# Designing a nanobody against ParE

The target is the bacterial plasmid stabilization protein ParE. The binding site is a largely hydrophobic face of its strands, bordered by loops and a helix.

Target sequence: MTDYVLTSAAEADLRGTILYTRLQWGDEQLRRYIDTLEHALVDVARGLGTCRPMESIAPDLRMVRCEHHFVFCLPRPDAPALIIANFP

Starting nanobody (VHH): QVQLQESGGGLVQAGGSLRLSCAASGNSSSSHIEGWYRQAPGKEREFVASIFSFGFTFYADSVKGRFTISRDNAKNTVYLQMNSLKPEDTAVYYCAVIEFYDYDSDDDDYYWGQGTQVTVSS

The predicted pose of the binder on its target:
């Protein structure tokens, strides 16, 4: 079921973004952001959507832009894809 | 913009070690990745190692277990520790910083150093 997992650093960044979005824009905007992000993460983990290969940075690394962030993902053969960073 | 200066290259016998340094100045972006690349004569530049903020590192298969990338944030300096060197590691080594800006496109900026020669003799 799990297409991806986040590193501790990526989780912390996401948590901060969630809190900021809720406080600044409210629950409805947060819900839309989370839905958009979840779709982007699933797509990049599956190699779908508009992901960009980042071979010059690391083998097999992918990047996708979601809203105002750059999301870096490392697919793994026998494990869920690893979400490494969510750069603002 | 970023200016990069490599140092630490030289001549070493096979099996030896070297540590390369890459000092950065003029940094303005909080979102960046640093890396080491190498180019042997007549070949294309190839990826060696990279490091993300907060410690994620990647290595080319040919150097795994022998090379270690690390960062000293206080000195704004990235290192490449090269152990068990082989003649095949002979190349000019370049450091790079890749900065990501808030753009409508997927453009990113690579900033390169001038390179430092590493020569490994038999």
């Amino acid at each position: 079921m799990t297409d991806y997992v986040l590193t501790s650093a990526a989780e912390a960044d996401l948590r901060g973004t969630i809190l900021y979005t809720r406080l600044q824009w409210g629950d409805e905007q947060l819900r839309r952001y989370i839905d958009t992000l979840e779709h982007a993460l699933v797509d990049v983990a599956r190699g779908l959507g508009t992901c960009r290969p980042m071979e010059s940075i690391a083998p097999d690394l992918r990047m996708v832009r979601c809203e105002h962030h750059f999301v870096f993902c490392l697919p793994r053969p026998d494990a869920p894809a690893l979400i490494i960073a969510n750069f603002p | 913009q970023v200016q990069l200066q490599e140092s630490g290259g030289g001549l070493v016998q096979a099996g030896g070690s070297l540590r390369l340094s890459c000092a950065a100045s003029g940094n303005s972006s909080s979102s960046h990745i640093e890396g080491w690349y190498r180019q042997a004569p007549g070949k294309e530049r190839e990826f060696v190692a990279s490091i993300f903020s907060f410690g994620f590192t990647f290595y080319a298969d040919s150097v795994k277990g022998r090379f270690t990338i690390s960062r000293d944030n206080a000195k704004n300096t990235v290192y490449l520790q090269m152990n068990s060197l082989k003649p095949e590691d002979t190349a000019v080594y370049y450091c790079a910083v890749i900065e990501f800006y808030d753009y409508d496109s997927d453009d990113d900026d690579y900033y390169w150093g001038q390179g430092t020669q590493v020569t490994v003799s038999s």

Structures and outcomes here are all computed, so every statement about binding is a prediction and none is a measurement. Numbering runs sequentially along each chain, without an antibody numbering scheme.

At the start, binder I33, F52, F56, F58 and F100 cover nonpolar target residues including I57, F72, L74, I84 and F87. The acidic CDR3 loop reaches target R52 and R65. Each candidate makes replacements in the binder and is compared with the best design so far, called the reference.

## Candidate 1: F58Y

What does F58Y do to affinity for ParE?

Prediction: It lowers it. In CDR2, F58 rests against target A58, L74 and I84. Tyrosine adds only a hydroxyl, but the candidate cannot be placed reliably on the target, so contacts do not explain the decline. The starting design remains the reference.

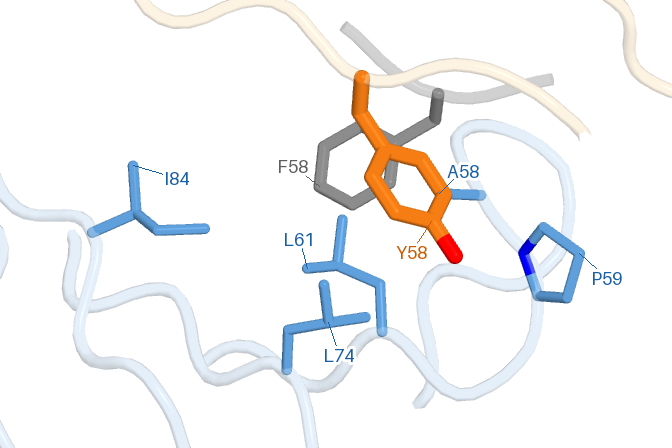
F58Y near target A58, P59 and L74, with the old side chain gray, the new one orange and target residues blue. These views use one predicted model apiece and draw its polar contacts as dashes; the text follows the consensus of the predictions, so the two can differ.

## Candidate 2: S50W, F54Y, D106Y, D108T

How would you summarize the binding consequence of these replacements?

Prediction: Greatly reduced binding. In the reference, CDR2's S50 hydrogen-bonds to the backbone of target I57 and F54 touches target A9, while CDR3's D106 and D108 engage target R52. The new pose is uncertain. Crowding by tryptophan and the loss of negative charge are both plausible causes.

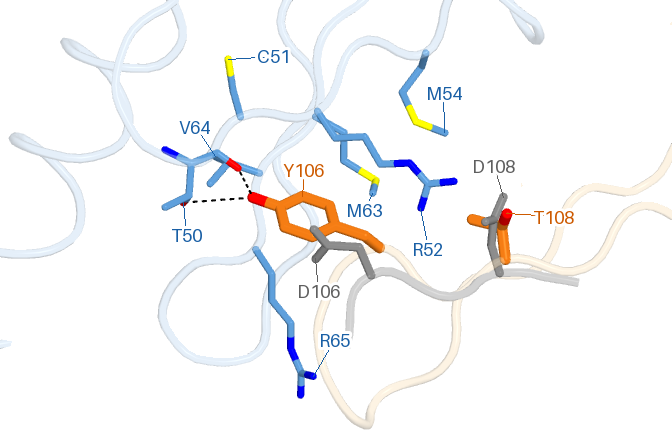
D106Y and D108T near target R52, M54 and R65.

## Candidate 3: F52Y, F100G

Is complex formation favored or disfavored by this pair?

Prediction: Strongly disfavored. F52 in CDR2 and F100 in CDR3 both lie against target F72 and F87. Glycine removes one ring, and tyrosine brings a polar group to the other. Either could disturb this nonpolar patch, though no dependable pose shows how.

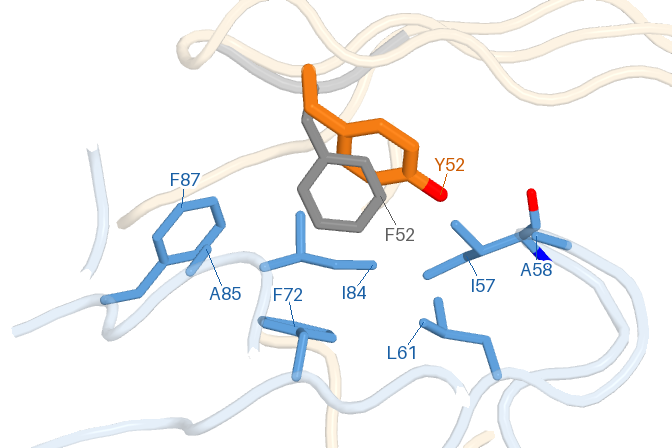
F52Y, laid onto the earlier design's pose, near target F72, I84 and F87.

## Candidate 4: I33V, F56G, F58N, D108Y

How does binding shift, if at all, with these replacements?

Prediction: It shifts downward. I33 in CDR1 contacts target I57, F72 and F87, while F56 and F58 in CDR2 flank target I84. The new arrangement is unresolved, but losing both rings probably strips away useful hydrophobic cover. D108Y also removes the charge that pairs with target R52.

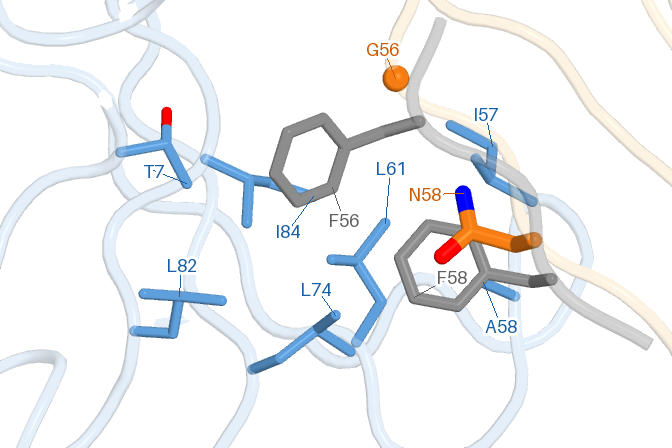
F58N and F56G near target T7, L74 and I84.

## Candidate 5: F54P, F58Y, Y101F, D107E

How would you describe the impact of this set on binding?

Prediction: Negative, most likely. In CDR3, Y101 and D107 only graze target F70 and R52, respectively, and their replacements are conservative. Proline could constrain CDR2 near target A9, and F58Y has already fared poorly alone. Without a reliable pose, the cause stays open.

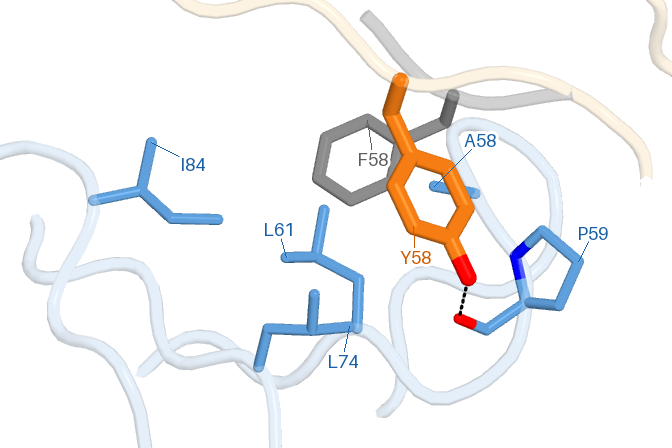
F58Y near target A58, L61 and L74.

## Candidate 6: S31R, F52P, S105F, Y110K

What verdict would you give these replacements?

Prediction: Unfavorable; binding goes down. In the reference, S31 in CDR1 and F52 touch target F87, S105 brushes target R65, and Y110 hydrogen-bonds to target S56. The candidate's placement is uncertain. Losing the F52 ring may hurt, as may adding positive charge near an arginine-bearing site.

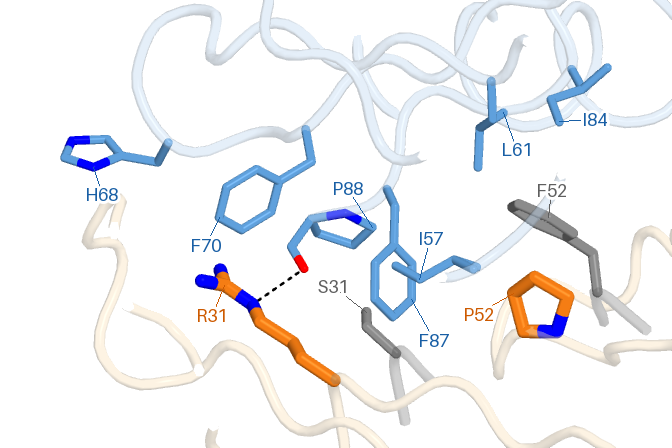
F52P and S31R near target I84, F87 and P88.

## Candidate 7: H32F, F56Y, F58W, S105Q

What do these replacements do to affinity?

Prediction: They lower it sharply. H32 and S105 make only marginal contact, whereas F56 and F58 sit against target I84 and its neighbors. Larger aromatics may fit poorly there, but the model offers no trustworthy pose to check this.

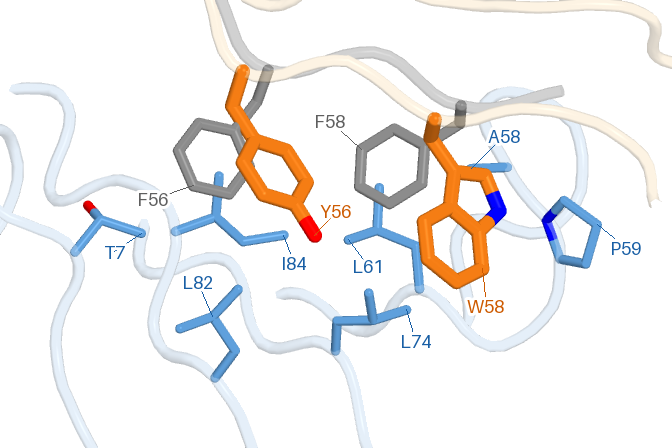
F58W and F56Y near target T7, L74 and I84.

## Candidate 8: S31R, F58Y, D106W, D108F

What is the binding consequence of this set, in brief?

Prediction: Reduced binding. Beyond the changes beside target F87 and L74, aromatics displace both aspartates that engage target R52. Neither ring can form a salt bridge, which may matter, although the new contacts are unknown.

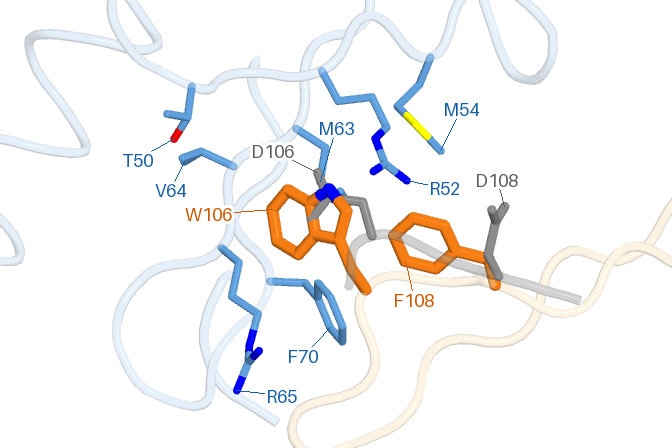
D106W and D108F near target R52, M63 and R65.

## Candidate 9: F52Y, Y101R

Does this pair favor or disfavor the complex?

Prediction: It strongly disfavors it, and no clear pose emerges. Both candidates containing F52Y fare very poorly, suggesting that a hydroxyl is unwelcome among target F72, I84 and F87. It is never tested alone, however, and here CDR3 also gains a positive charge near target F70.

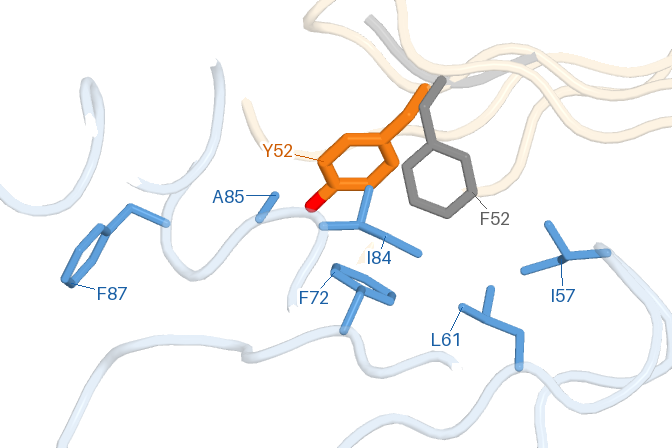
F52Y near target F72, I84 and F87.

## Candidate 10: S31W, F100I

Which way, if any, does binding shift with this pair?

Prediction: Downward. S31W puts a bulky ring where serine meets target F87. F100I stays hydrophobic but gives up the flat ring spanning target M54, F70, F72 and F87. Poorer shape matching is plausible, though the pose is too uncertain to tell.

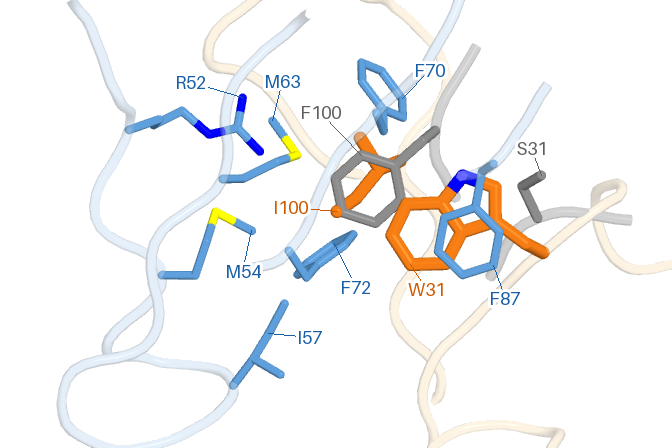
F100I and S31W near target M54, F70, F72 and F87.

## Candidate 11: S105D

What impact does S105D have on binding?

Prediction: Negligible, most likely. S105 only skims target R65, and aspartate finds no lasting partner. Binder D106 trades its backbone hydrogen bond to target R52 for a salt bridge, while D108 loses its own salt bridge. These exchanges may cancel out. The starting design is still the reference.

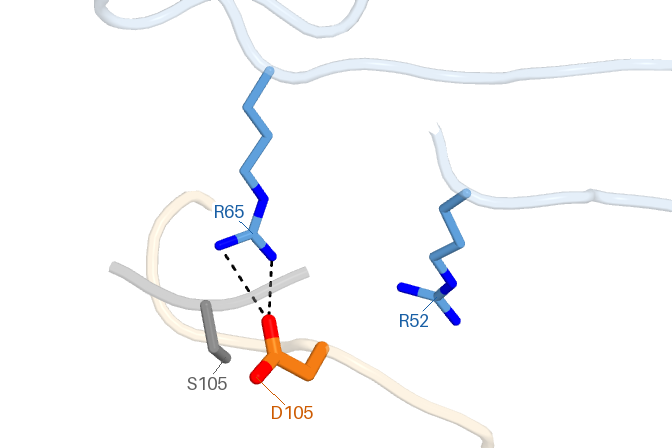
S105D near target R52 and R65, with the old binder laid onto the new pose.

## Candidate 12: S31N, I33P, D104S, D106N

What is the verdict on this set?

Prediction: Very unfavorable; binding falls steeply. Proline could distort CDR1 where it meets target I57, F72 and F87. D104 and D106 make backbone hydrogen bonds with target R65 and R52, and neutralizing them may weaken attraction to those arginines. No firm pose distinguishes these possibilities.

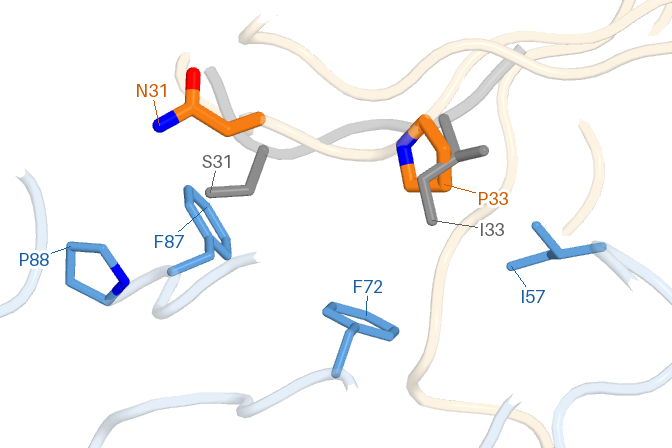
I33P and S31N near target I57, F72 and F87.

## Candidate 13: Y110E

What does Y110E do to affinity?

Prediction: It lowers it. Y110, late in CDR3, hydrogen-bonds to target S56. The shorter glutamate may miss that partner, a possible cost in this reference, but its position cannot be established.

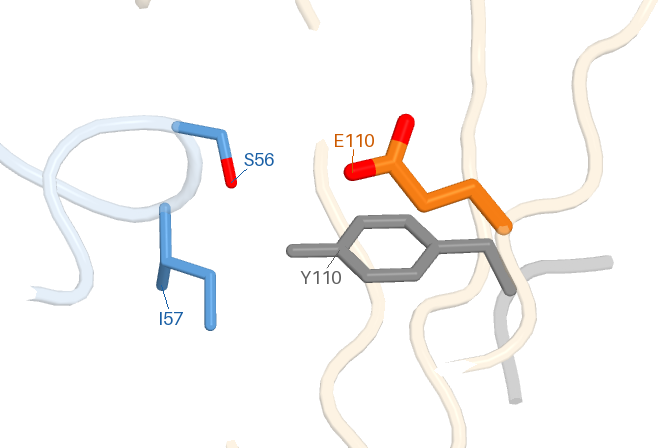
Y110E near target S56 and I57.

## Candidate 14: F54N, D102Y

How would you sum up the binding consequence of this pair?

Prediction: Greatly enhanced binding. In CDR2, F54 touches only target A9. Asparagine keeps that contact and hydrogen-bonds to target D13 and the backbone of target I84, so a small amide appears to suit this polar edge.

In CDR3, D102 has no steady partner. Tyrosine nestles against target R65, H68, H69 and F70, with backbone-mediated hydrogen bonds to R65 and H68. Elsewhere, binder S31 gains a hydrogen bond to the backbone of target P88, and binder F58 reaches target L61. Both replacements add contacts, so neither earns sole credit. Both carry forward in the new reference.

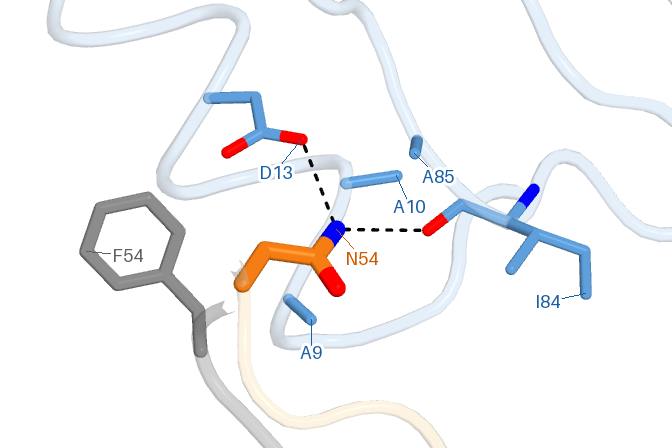
F54N near target A9, D13 and I84, with the old binder laid onto the new pose.

## Candidate 15: E34D, I98T, S105D, Y110E

Is complex formation favored or disfavored by this set?

Prediction: Favored. Positions 34 and 105 lack steady target contact before and after. T98 keeps isoleucine's contact with target I57, while E110 loses the hydrogen bond to target S56. Framework Y37 moves its hydrogen bond from the backbone of target S56 to that of I57, and binder F52 reaches target L61. Binder F47 loses contact with target I57, and S50 loses its hydrogen bond there.

These mixed changes do not clearly explain the gain. Y110E, unfavorable alone earlier, is at least tolerated in this company. All four replacements enter the reference.

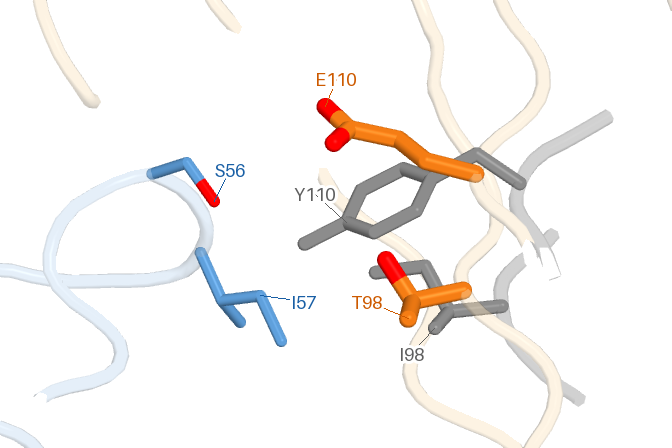
Y110E and I98T near target S56 and I57.

## Candidate 16: I33V, D108Y

Does binding shift with this pair?

Prediction: It does not shift appreciably. The shorter V33 keeps target I57 and F87 but loses F72. Y108 gives up the salt bridge and instead leans against target R52 and M54, perhaps compensating. The previous rearrangement around target S56, I57 and L61 reverses. Neither replacement is kept.

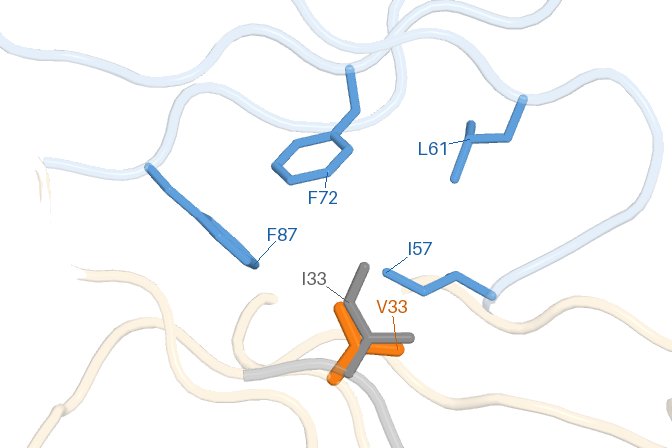
I33V near target I57, F72 and F87.

## Candidate 17: F58Y

How would you describe the impact of F58Y on the current reference?

Prediction: Positive, most likely. The ring still meets target A58 and L74, and the hydroxyl can now account for a new hydrogen bond to the backbone of target P59. The same replacement fares worse in the starting design, so the intervening changes may have positioned CDR2 to use it. F58Y joins the reference.

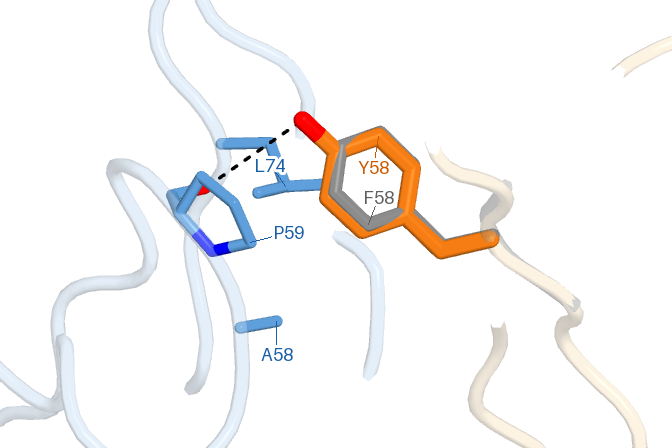
F58Y near target A58, P59 and L74.

## Candidate 18: F56W, F100I

What verdict would you give this pair?

Prediction: Very unfavorable; binding drops sharply. W56 meets the same target residues as phenylalanine, T7, L74 and I84, so its bulk adds no partner. I100 keeps target F70, F72 and F87 but loses M54. Binder I33 also loses target F87, and hydrogen bonds from S31 to target P88 and from Y102 to target R65 disappear. Either replacement could be unsettling the wider interface, and neither is kept.

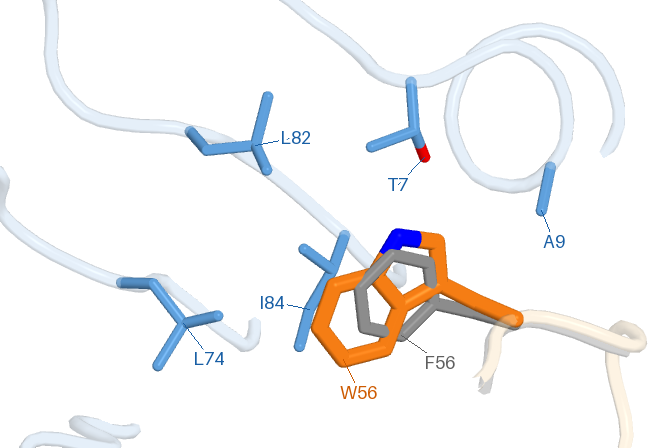
F56W near target T7, L74 and I84.

## The resulting design

Candidate 17 is the best overall, carrying E34D, F54N, F58Y, I98T, D102Y, S105D and Y110E. Its modeled interface is confident, and its predicted binding is far better than the start's.

Final sequence: QVQLQESGGGLVQAGGSLRLSCAASGNSSSSHIDGWYRQAPGKEREFVASIFSNGFTYYADSVKGRFTISRDNAKNTVYLQMNSLKPEDTAVYYCAVTEFYYYDDDDDDEYWGQGTQVTVSS

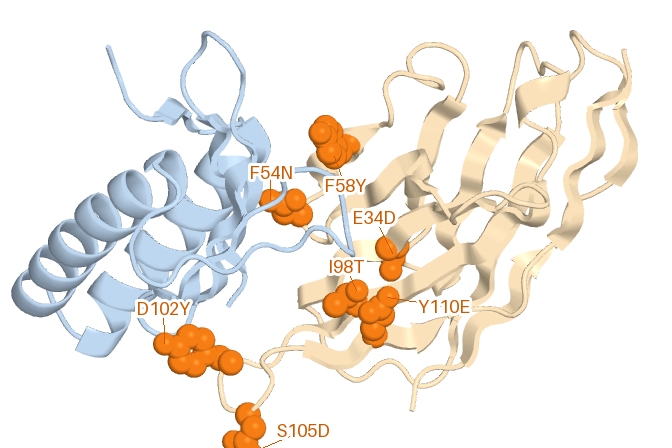
The whole final complex, with the target pale blue, the binder pale orange and side chains that differ from the start as orange spheres.

## What the predictions favor against ParE

The predictions favor a hydrophobic center, with binder F52, F56 and F100, supported by I33, covering target F70, F72, L74, I84 and F87. Every candidate that alters one of those three phenylalanines fares worse, although always with other replacements present.

At the rim, they favor side chains that combine close fit with hydrogen bonding. These are N54 at target D13, Y102 and Y103 around target H68, and, depending on the surrounding design, Y58 at target P59. Acidic CDR3 residues complement the target's arginines: in the final model D107 forms salt bridges with R52 and R65, and D108 with R52. Position 108 appears to tolerate tyrosine too.

Avoid shrinking, enlarging or adding polarity to the central rings, and be wary of prolines or added positive charge in the contacting loops, all of which appear only in candidates with weaker predicted binding. Judge rim replacements in context, since the same one can be disfavored in one design and favored in another.